Biochemist: The target is a DUF11 domain-containing protein from Deinococcus radiodurans: MFPGGTTVKTHLTLTALALTSVSFAAQAAPAATSPIKLSGATYSVAQVTENGKTTERLVDASGKGALPGSLLQMTQKVQNVSARSVNGLRLNMRVDPATIYQSATCDAAKTNTLFSIDSGKTFSANPTKTVTVTENGKATQRTVPASPSEYTNVRWELPSLAASQTVNCNLRVRVK

The starting design is a 76-residue minibinder: DDITLDLDFLQWRIPKDSDIEVLSDKPLPDGGREIRARVRARNSDGNIYIFLMTKHITKDGNTSYEFLLLRQEKDN

This is the structural model for those sequences.
């Protein structure tokens, strides 16, 4: 690991060279990249009752252990830091095996939320599985909804993320 | 073109095969530290993603990460 670079990119010259020279097999077309900034935080969700009203409070839980039964929210902030729209953005998030999926939201318009039960190999809005059921001594196969406890991954599909737009996508899980 | 981002990066689950090049490591005026690194990692869609990572360490030892996607390359 290098302790630190003083390499300053000469972006004007590289931009011109990138247009002409980056067509080789590596397909490193740096000028075509739409910069996306990512950051995240983990919160514990607490219920606070005040004057007969119950509200939620988010308490920073980053880097902290969580007790079984705790409700956690992982907030993922995604920002398009370019002057151009980004289209066809898929955001994947693993559901930690020590937790159970509770909810997934994203504050972007027209977000599709999908789930996997097979470690991200396939995604569906309503994952199903085939189970064998015995009726009158006869085994039959039925397709049933998968339990949220079987969810291994969440995917948010954003049709577009406009120039300079920021979205927050939240995954809530309960610690086993 | 479609872009697939594995947000697990934000929880320090960067793939083991990733190349990480530290660019700077400096103390901050408030007693914390800032580490910047270039990360080259393969994503779940099979593409190579180049990130600039900024790691912040508070004076109390808490860490947070910020990633800037610099480019996406297809793995040949």
């Amino acid at each position: 690991m290098f302790p630190g670079g003083t390499t300053v990119k000469t972006h004007l010259t590289l931009t011109a060279l990138a247009l002409t020279s980056v067509s080789f097999a590596a397909q490193a077309a740096p000028a075509a990249t739409s910069p996306i900034k990512l950051s995240g935080a983990t919160y514990s969700v607490a219920q606070v009752t005040e004057n007969g009203k119950t509200t939620e409070r988010l308490v920073d839980a980053s880097g902290k252990g969580a007790l079984p039964g705790s409700l956690l929210q992982m907030t993922q902030k995604v920002q398009n830091v370019s002057a151009r729209s980004v289209n066809g953005l898929r955001l994947n998030m693993r559901v930690d095996p020590a937790t159970i999926y509770q909810s997934a939201t994203c504050d972007a318009a027209k977000t599709n939320t999908l789930f996997s039960i097979d470690s991200g190999k396939t995604f569906s809005a309503n994952p199903t599985k085939t189970v064998t059921v015995t009726e009158n001594g006869k085994a039959t196969q039925r397709t049933v909804p998968a339990s949220p406890s079987e969810y291994t991954n969440v995917r948010w599909e954003l049709p577009s993320l406009a120039a300079s737009q920021t979205v927050n996508c939240n995954l809530r899980v309960r610690v086993k | 073109d479609d872009i697939t981002l594995d947000l697990d990066f934000l929880q320090w689950r960067i793939p083991k095969d990733s190349d990480i090049e530290v660019l700077s490591d400096k103390p901050l005026p408030d007693g914390g530290r800032e580490i910047r690194a270039r990360v080259r990692a393969r994503n779940s869609d099979g593409n190579i993603y180049i990130f600039l990572m900024t790691k912040h360490i508070t004076k109390d030892g808490n860490t947070s990460y910020e990633f800037l996607l610099l480019r996406q390359e297809k793995d040949n």

How does it sit?

Structural biologist: Every structure and binding outcome here is predicted by a model, not measured. Two binder strands pair with target strands through backbone hydrogen bonds: the binder's Ile3 and Leu5 with target Gly88, Arg90 and Asn92, and its Phe67 and Leu69 with target Leu38 and Ile36. Binder Leu5, along with Leu7 and Leu10 in the first helix, covers a hydrophobic patch around target Leu38.

Biochemist: Each trial alters the parent, the best binder so far. What do L7V and E66Q do?

Structural biologist: Leu7 rests against target Leu38, Gln76 and Leu91, and Glu66, in the fifth strand, against target Lys37. The variant scores below the parent. The pose shifts, and glutamine keeps its contact while valine loses Leu38, perhaps because it is too short.

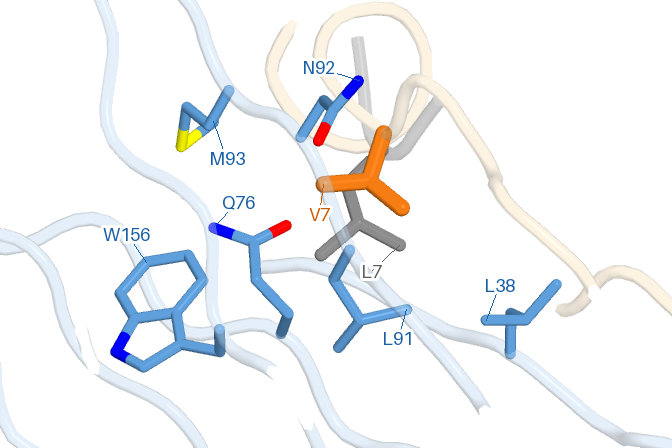
L7V, with the old side chain gray, the new one orange, and target residues including Leu38, Gln76 and Leu91 blue. Throughout, dashed lines are the polar contacts of just the one model drawn; a bond that most other predictions lack is treated as absent in the text.

Biochemist: And E21D with E66R?

Structural biologist: Glu21, in the second strand, has no stable target contact; Glu66 lies against target Lys37. Predicted binding is greatly reduced. The model finds no reliable placement, though repulsion between arginine and that lysine is a plausible cause.

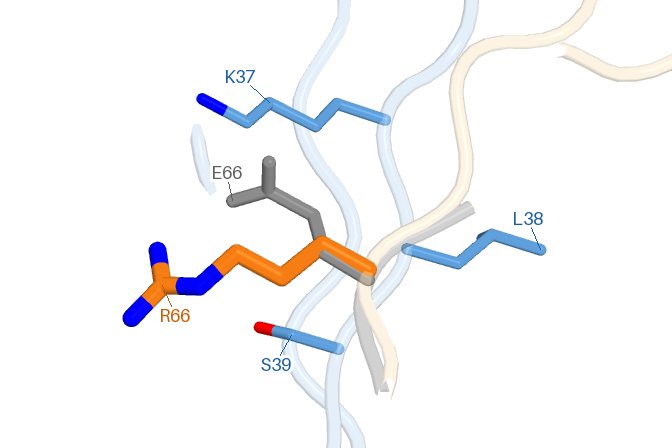
E66R, overlaid on the parent's pose, beside target Lys37, Leu38 and Ser39.

Biochemist: What about L68V and L70V?

Structural biologist: In the fifth strand, Leu68 contacts target Pro35 and Lys37, and Leu70's backbone hydrogen-bonds to target Thr33. Predicted affinity is much lower. The binder moves, both valines only graze the target, and binder Ser44 loses its bond to target Asn92. This edge may need leucine's reach.

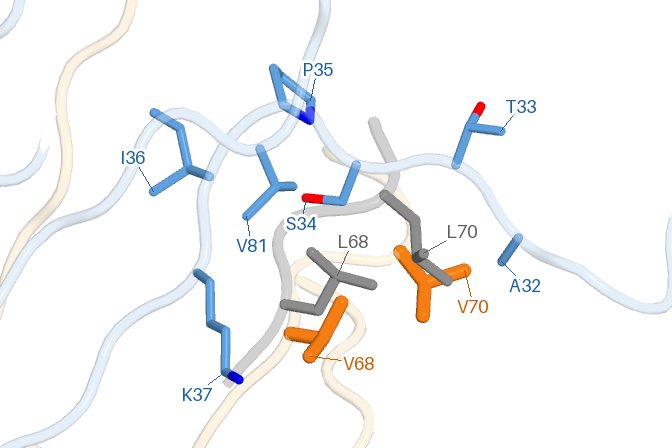
L68V and L70V along target Ala32 to Lys37.

Biochemist: How do L7Q and L69D fare?

Structural biologist: Leu7 covers target Leu38 and Leu91, while Leu69 covers target Ile36. By the model, this variant is far less likely to bind. No dependable pose emerges; burying polar or charged groups against those hydrophobic residues is probably costly.

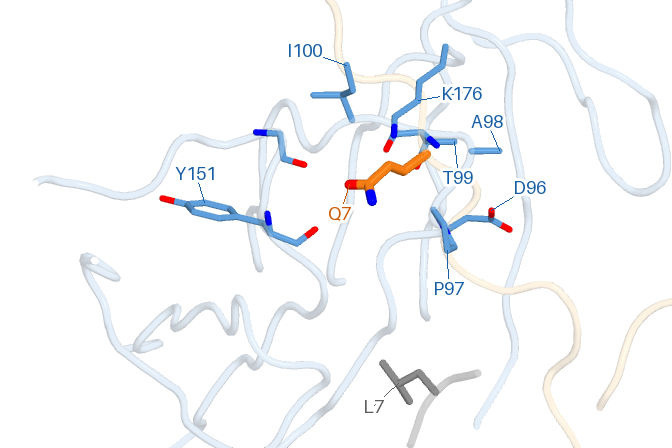
L7Q, overlaid on the parent's pose, with target residues including Asp96, Pro97 and Tyr151.

Biochemist: S24Q and L68F?

Structural biologist: Ser24, in the second strand, has no regular target partner; Leu68 meets target Pro35 and Lys37. The pair scores far below the parent. In a shifted pose, phenylalanine retains Lys37 but not Pro35, suggesting that a ring fits poorly here.

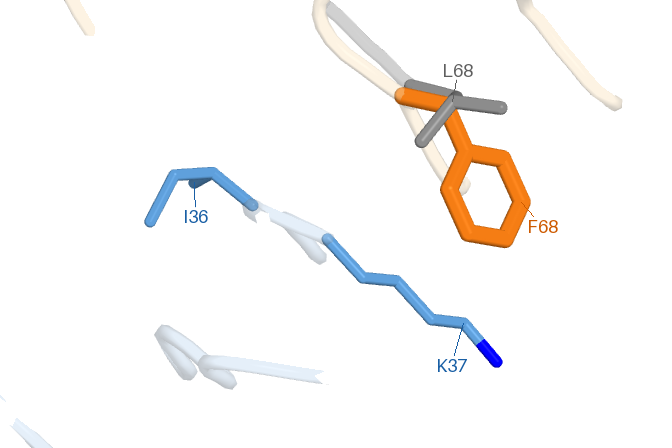
L68F near target Ile36 and Lys37, with the parent overlaid on the new pose.

Biochemist: What happens with L10S and L69V?

Structural biologist: Leu10 touches target Leu38, Ser39 and Gln76, and Leu69 pairs with target Ile36. Predicted binding is sharply reduced, and the binder's position becomes uncertain. Both substitutions remove hydrophobic bulk, so either could be responsible.

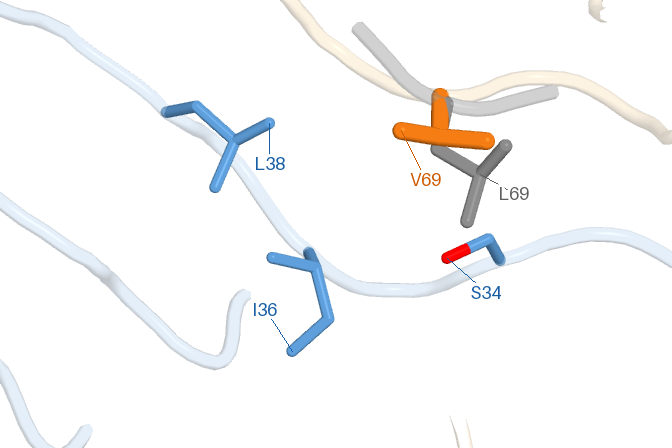
L69V beside target Ser34, Ile36 and Leu38.

Biochemist: And L7F with E73K?

Structural biologist: Leu7 sits among target Leu38, Gln76 and Leu91; Glu73, in the fifth strand, lacks a steady target contact. Predicted affinity is far lower. There is no trustworthy pose to inspect, but phenylalanine may crowd the leucine's site.

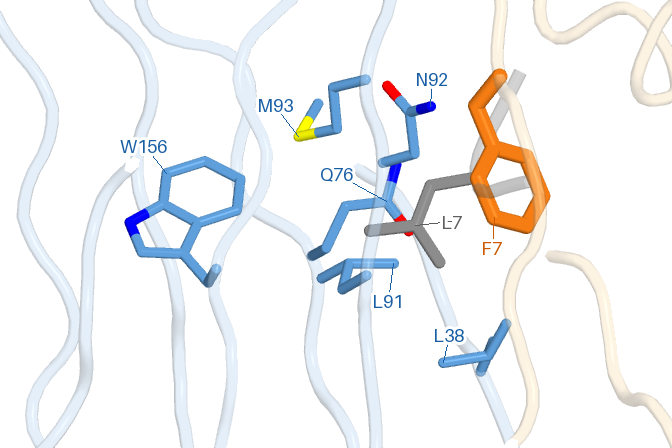
L7F among target Leu38, Gln76, Leu91 and Trp156.

Biochemist: What of W12L and I20T?

Structural biologist: Neither Trp12, in a loop, nor Ile20, in the second strand, consistently touches the target. The variant scores below the parent. Thr20 brushes target Ala32 as the pose shifts, Leu5 and Leu69 lose their packing against target Ile36, and Asp8 loses its hydrogen bond to target Arg94. The effect may travel through the binder's own fold.

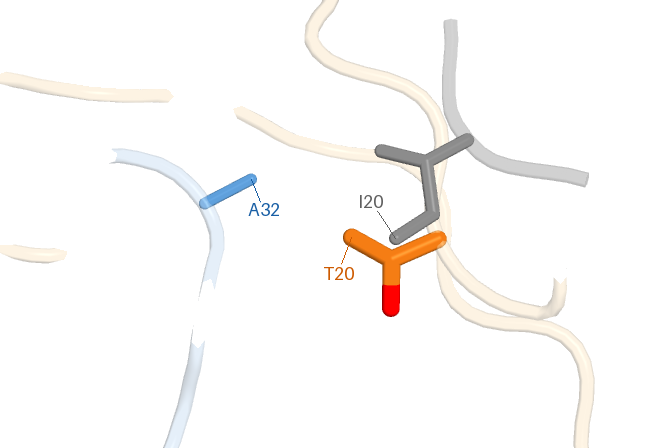
I20T near target Ala32, with the parent overlaid on the new pose.

Biochemist: How about L7V with Q72M?

Structural biologist: Leu7 occupies the target's hydrophobic patch, and Gln72, in the fifth strand, skims target Thr33. Predicted binding is greatly reduced, with no convincing pose. Both L7V variants fall behind, which casts suspicion on valine, though neither isolates it.

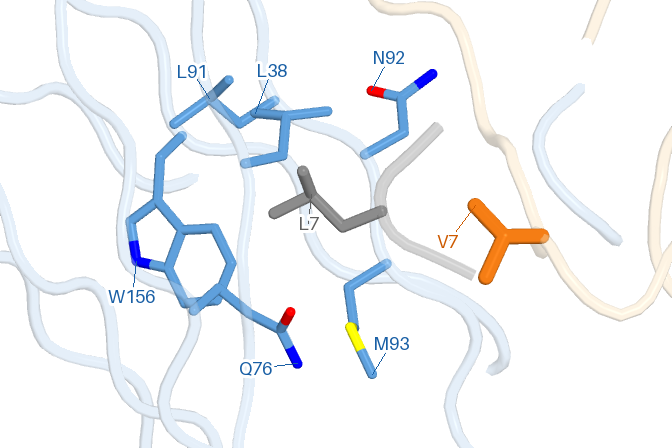
L7V, overlaid on the parent's pose, near target Leu38, Gln76 and Leu91.

Biochemist: D19E and N62K?

Structural biologist: Asp19 and Asn62, in the second and fifth strands, have no lasting target contacts. Predicted binding is improved, and this becomes the parent. The pose adjusts, Lys62 forms a salt bridge with target Asp60, and binder Gln11 hydrogen-bonds to target Thr42. Glu19 gains no partner, so the new charge pair is the likelier explanation, although it is not tested alone.

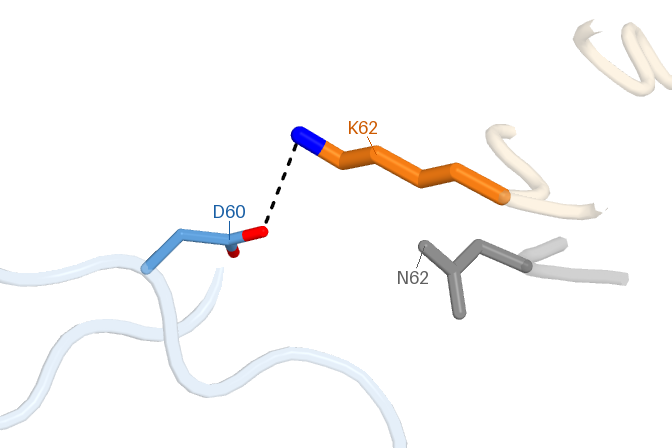
N62K beside target Asp60.

Biochemist: What do R13H and D45E do?

Structural biologist: Both are loop positions. Arg13 lies near the like charge of target Arg94, while Asp45 has no steady target partner. Predicted binding is essentially unchanged, so the parent stays. His13 hydrogen-bonds to Arg94, and Glu45 forms salt bridges with target Arg90 and Arg155. However, binder Gln11 loses its packing against target Met74 and Met93, possibly offsetting those gains.

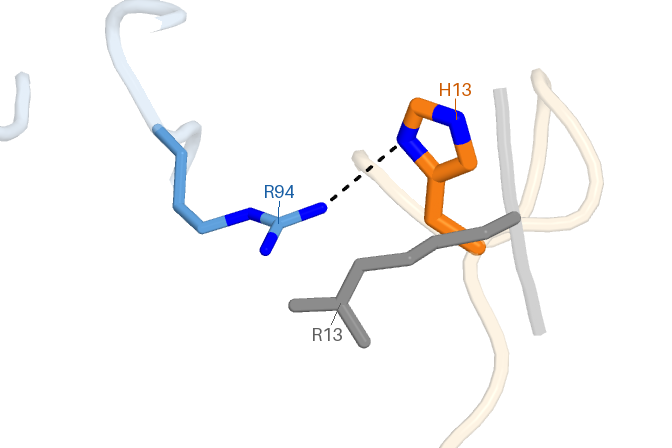
R13H beside target Arg94.

Biochemist: And T4Q with R38S?

Structural biologist: Thr4, in the first strand, leans on and hydrogen-bonds to target Arg90; binder Arg38 makes no stable target contact. This scores far below the parent. Gln4 keeps those interactions and adds target Asn92, but Gln11 loses target Met74 and Leu68 loses target Pro35. The local contacts do not explain so large a drop.

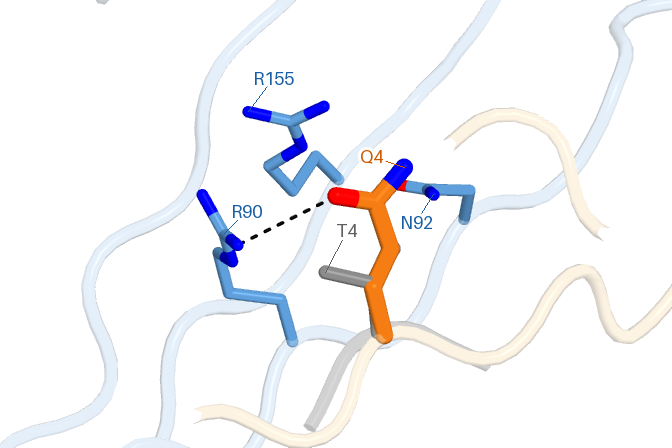
T4Q with target Arg90, Asn92 and Arg155.

Biochemist: What about R13E and Q72E?

Structural biologist: Arg13 neighbors target Arg94, and Gln72 has no persistent target contact in this parent. The model rates the variant much less likely to bind and cannot place it reliably. Glutamate might suit Arg94, but target Asp96 is also nearby and could repel it.

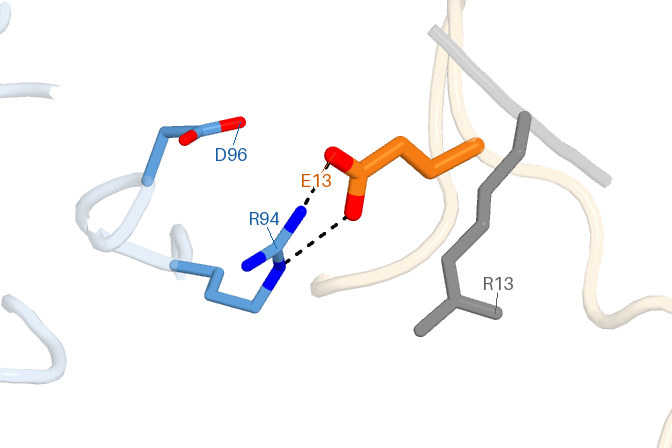
R13E with target Arg94 and Asp96.

Biochemist: W12Q and Y65V?

Structural biologist: Trp12 has no steady target contact, and Tyr65, in the fifth strand, only grazes target Leu38, Ser39 and Gly40. The variant scores above the parent and replaces it. Gln12 gains no partner, Val65 grazes the same residues, and Gln11 loses target Met74, so the contacts leave the gain unexplained.

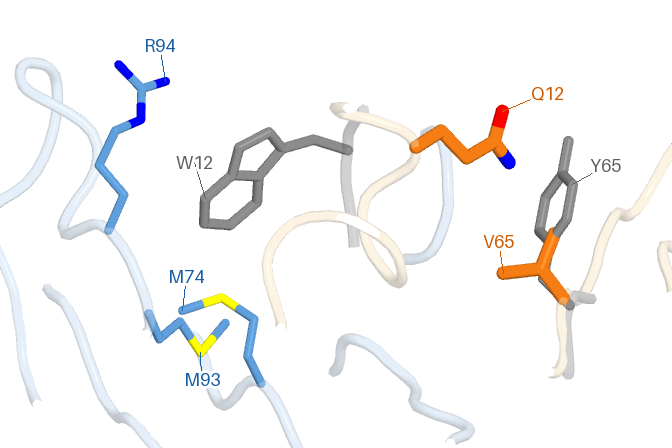
Y65V and W12Q, with target Met74, Met93 and Arg94.

Biochemist: How do L10N and K55A fare?

Structural biologist: Leu10 now covers target Leu38, Ser39, Gly40 and Gln76; Lys55, in the fourth strand, lacks a regular target partner. Predicted affinity is about the same, and the parent is kept. Asn10 gives up Leu38 but hydrogen-bonds to Gln76 and the Ser39 backbone, while binder Asp6 loses its bond to target Asn92. The new polar contacts may compensate for the losses.

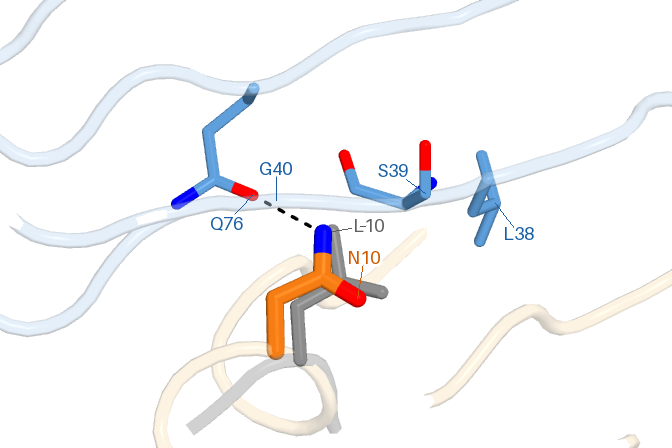
L10N with target Leu38, Ser39, Gly40 and Gln76.

Biochemist: And D2A with F51I?

Structural biologist: Asp2, in the opening loop, makes a backbone bond with target Asn87 and a salt bridge with target Arg90. Phe51, in the fourth strand, lightly touches target Leu38. Predicted affinity is much lower. Ala2 loses both interactions and rests on target Gly88, while Ile51 has no steady target contact. The missing salt bridge may matter, as may altered packing within the binder.

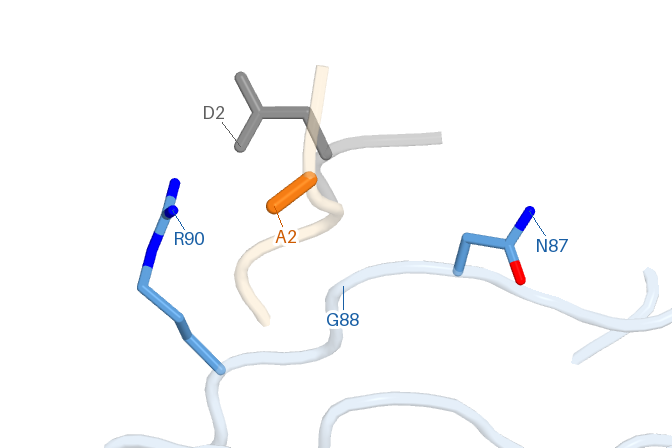
D2A near target Asn87, Gly88 and Arg90.

Biochemist: What happens with L5I and R13I?

Structural biologist: Leu5 lies against target Ile36, Leu38, Leu89 and Leu91. Arg13, still near target Arg94, forms a salt bridge with target Asp96 in this parent. Predicted binding is reduced. Ile5 keeps leucine's contacts, but Ile13 merely brushes Arg94, and binder Asp8 stops packing against that arginine. Losing the Asp96 bridge is a plausible contributor.

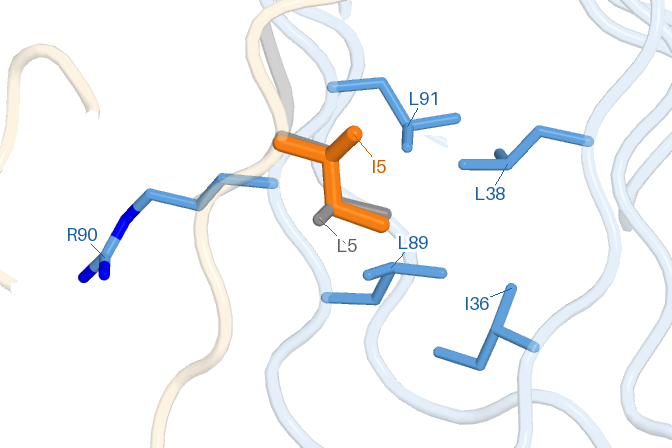
L5I among target Ile36, Leu38, Leu89 and Leu91.

Biochemist: Which design comes out best overall?

Structural biologist: The one carrying W12Q, D19E, N62K and Y65V, which scores above the start and has a confidently predicted interface: DDITLDLDFLQQRIPKDSEIEVLSDKPLPDGGREIRARVRARNSDGNIYIFLMTKHITKDGKTSVEFLLLRQEKDN

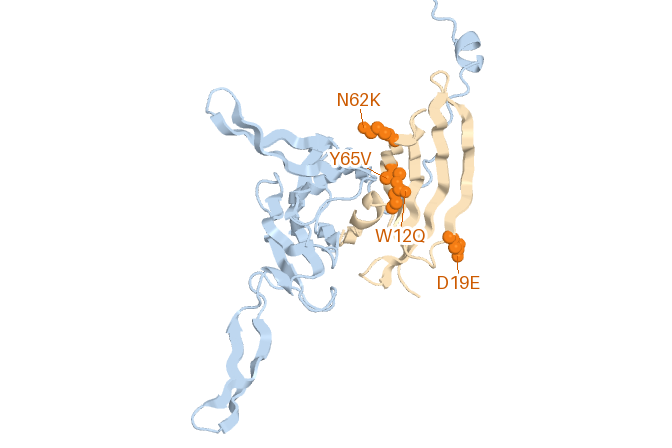
The whole final complex, with the target pale blue, the binder pale orange, and side chains that differ from the start as orange spheres.

Biochemist: So what does this target want from a binder?

Structural biologist: The predictions favor backbone pairing along both target strands, through binder positions 3, 5, 67 and 69, with hydrophobic side chains covering target Ile36, Leu38, Leu89 and Leu91. They favor keeping leucine at binder positions 7, 68 and 69, whereas position 10 appears to accept a hydrogen-bonding asparagine. Around that center, they favor complementary charges: binder Asp2 by target Arg90, Lys62 by target Asp60, and Glu66 by target Lys37. Binder position 13 seems to take arginine or histidine, and Gln12 with Val65 is favored for unclear reasons.

Because the substitutions come in pairs, each single-position preference is an inference. With that caution, the predictions argue against shorter, aromatic or polar replacements for the key leucines, against putting like charges beside target Lys37 or Asp96, and against assuming that extra contacts alone make a better design.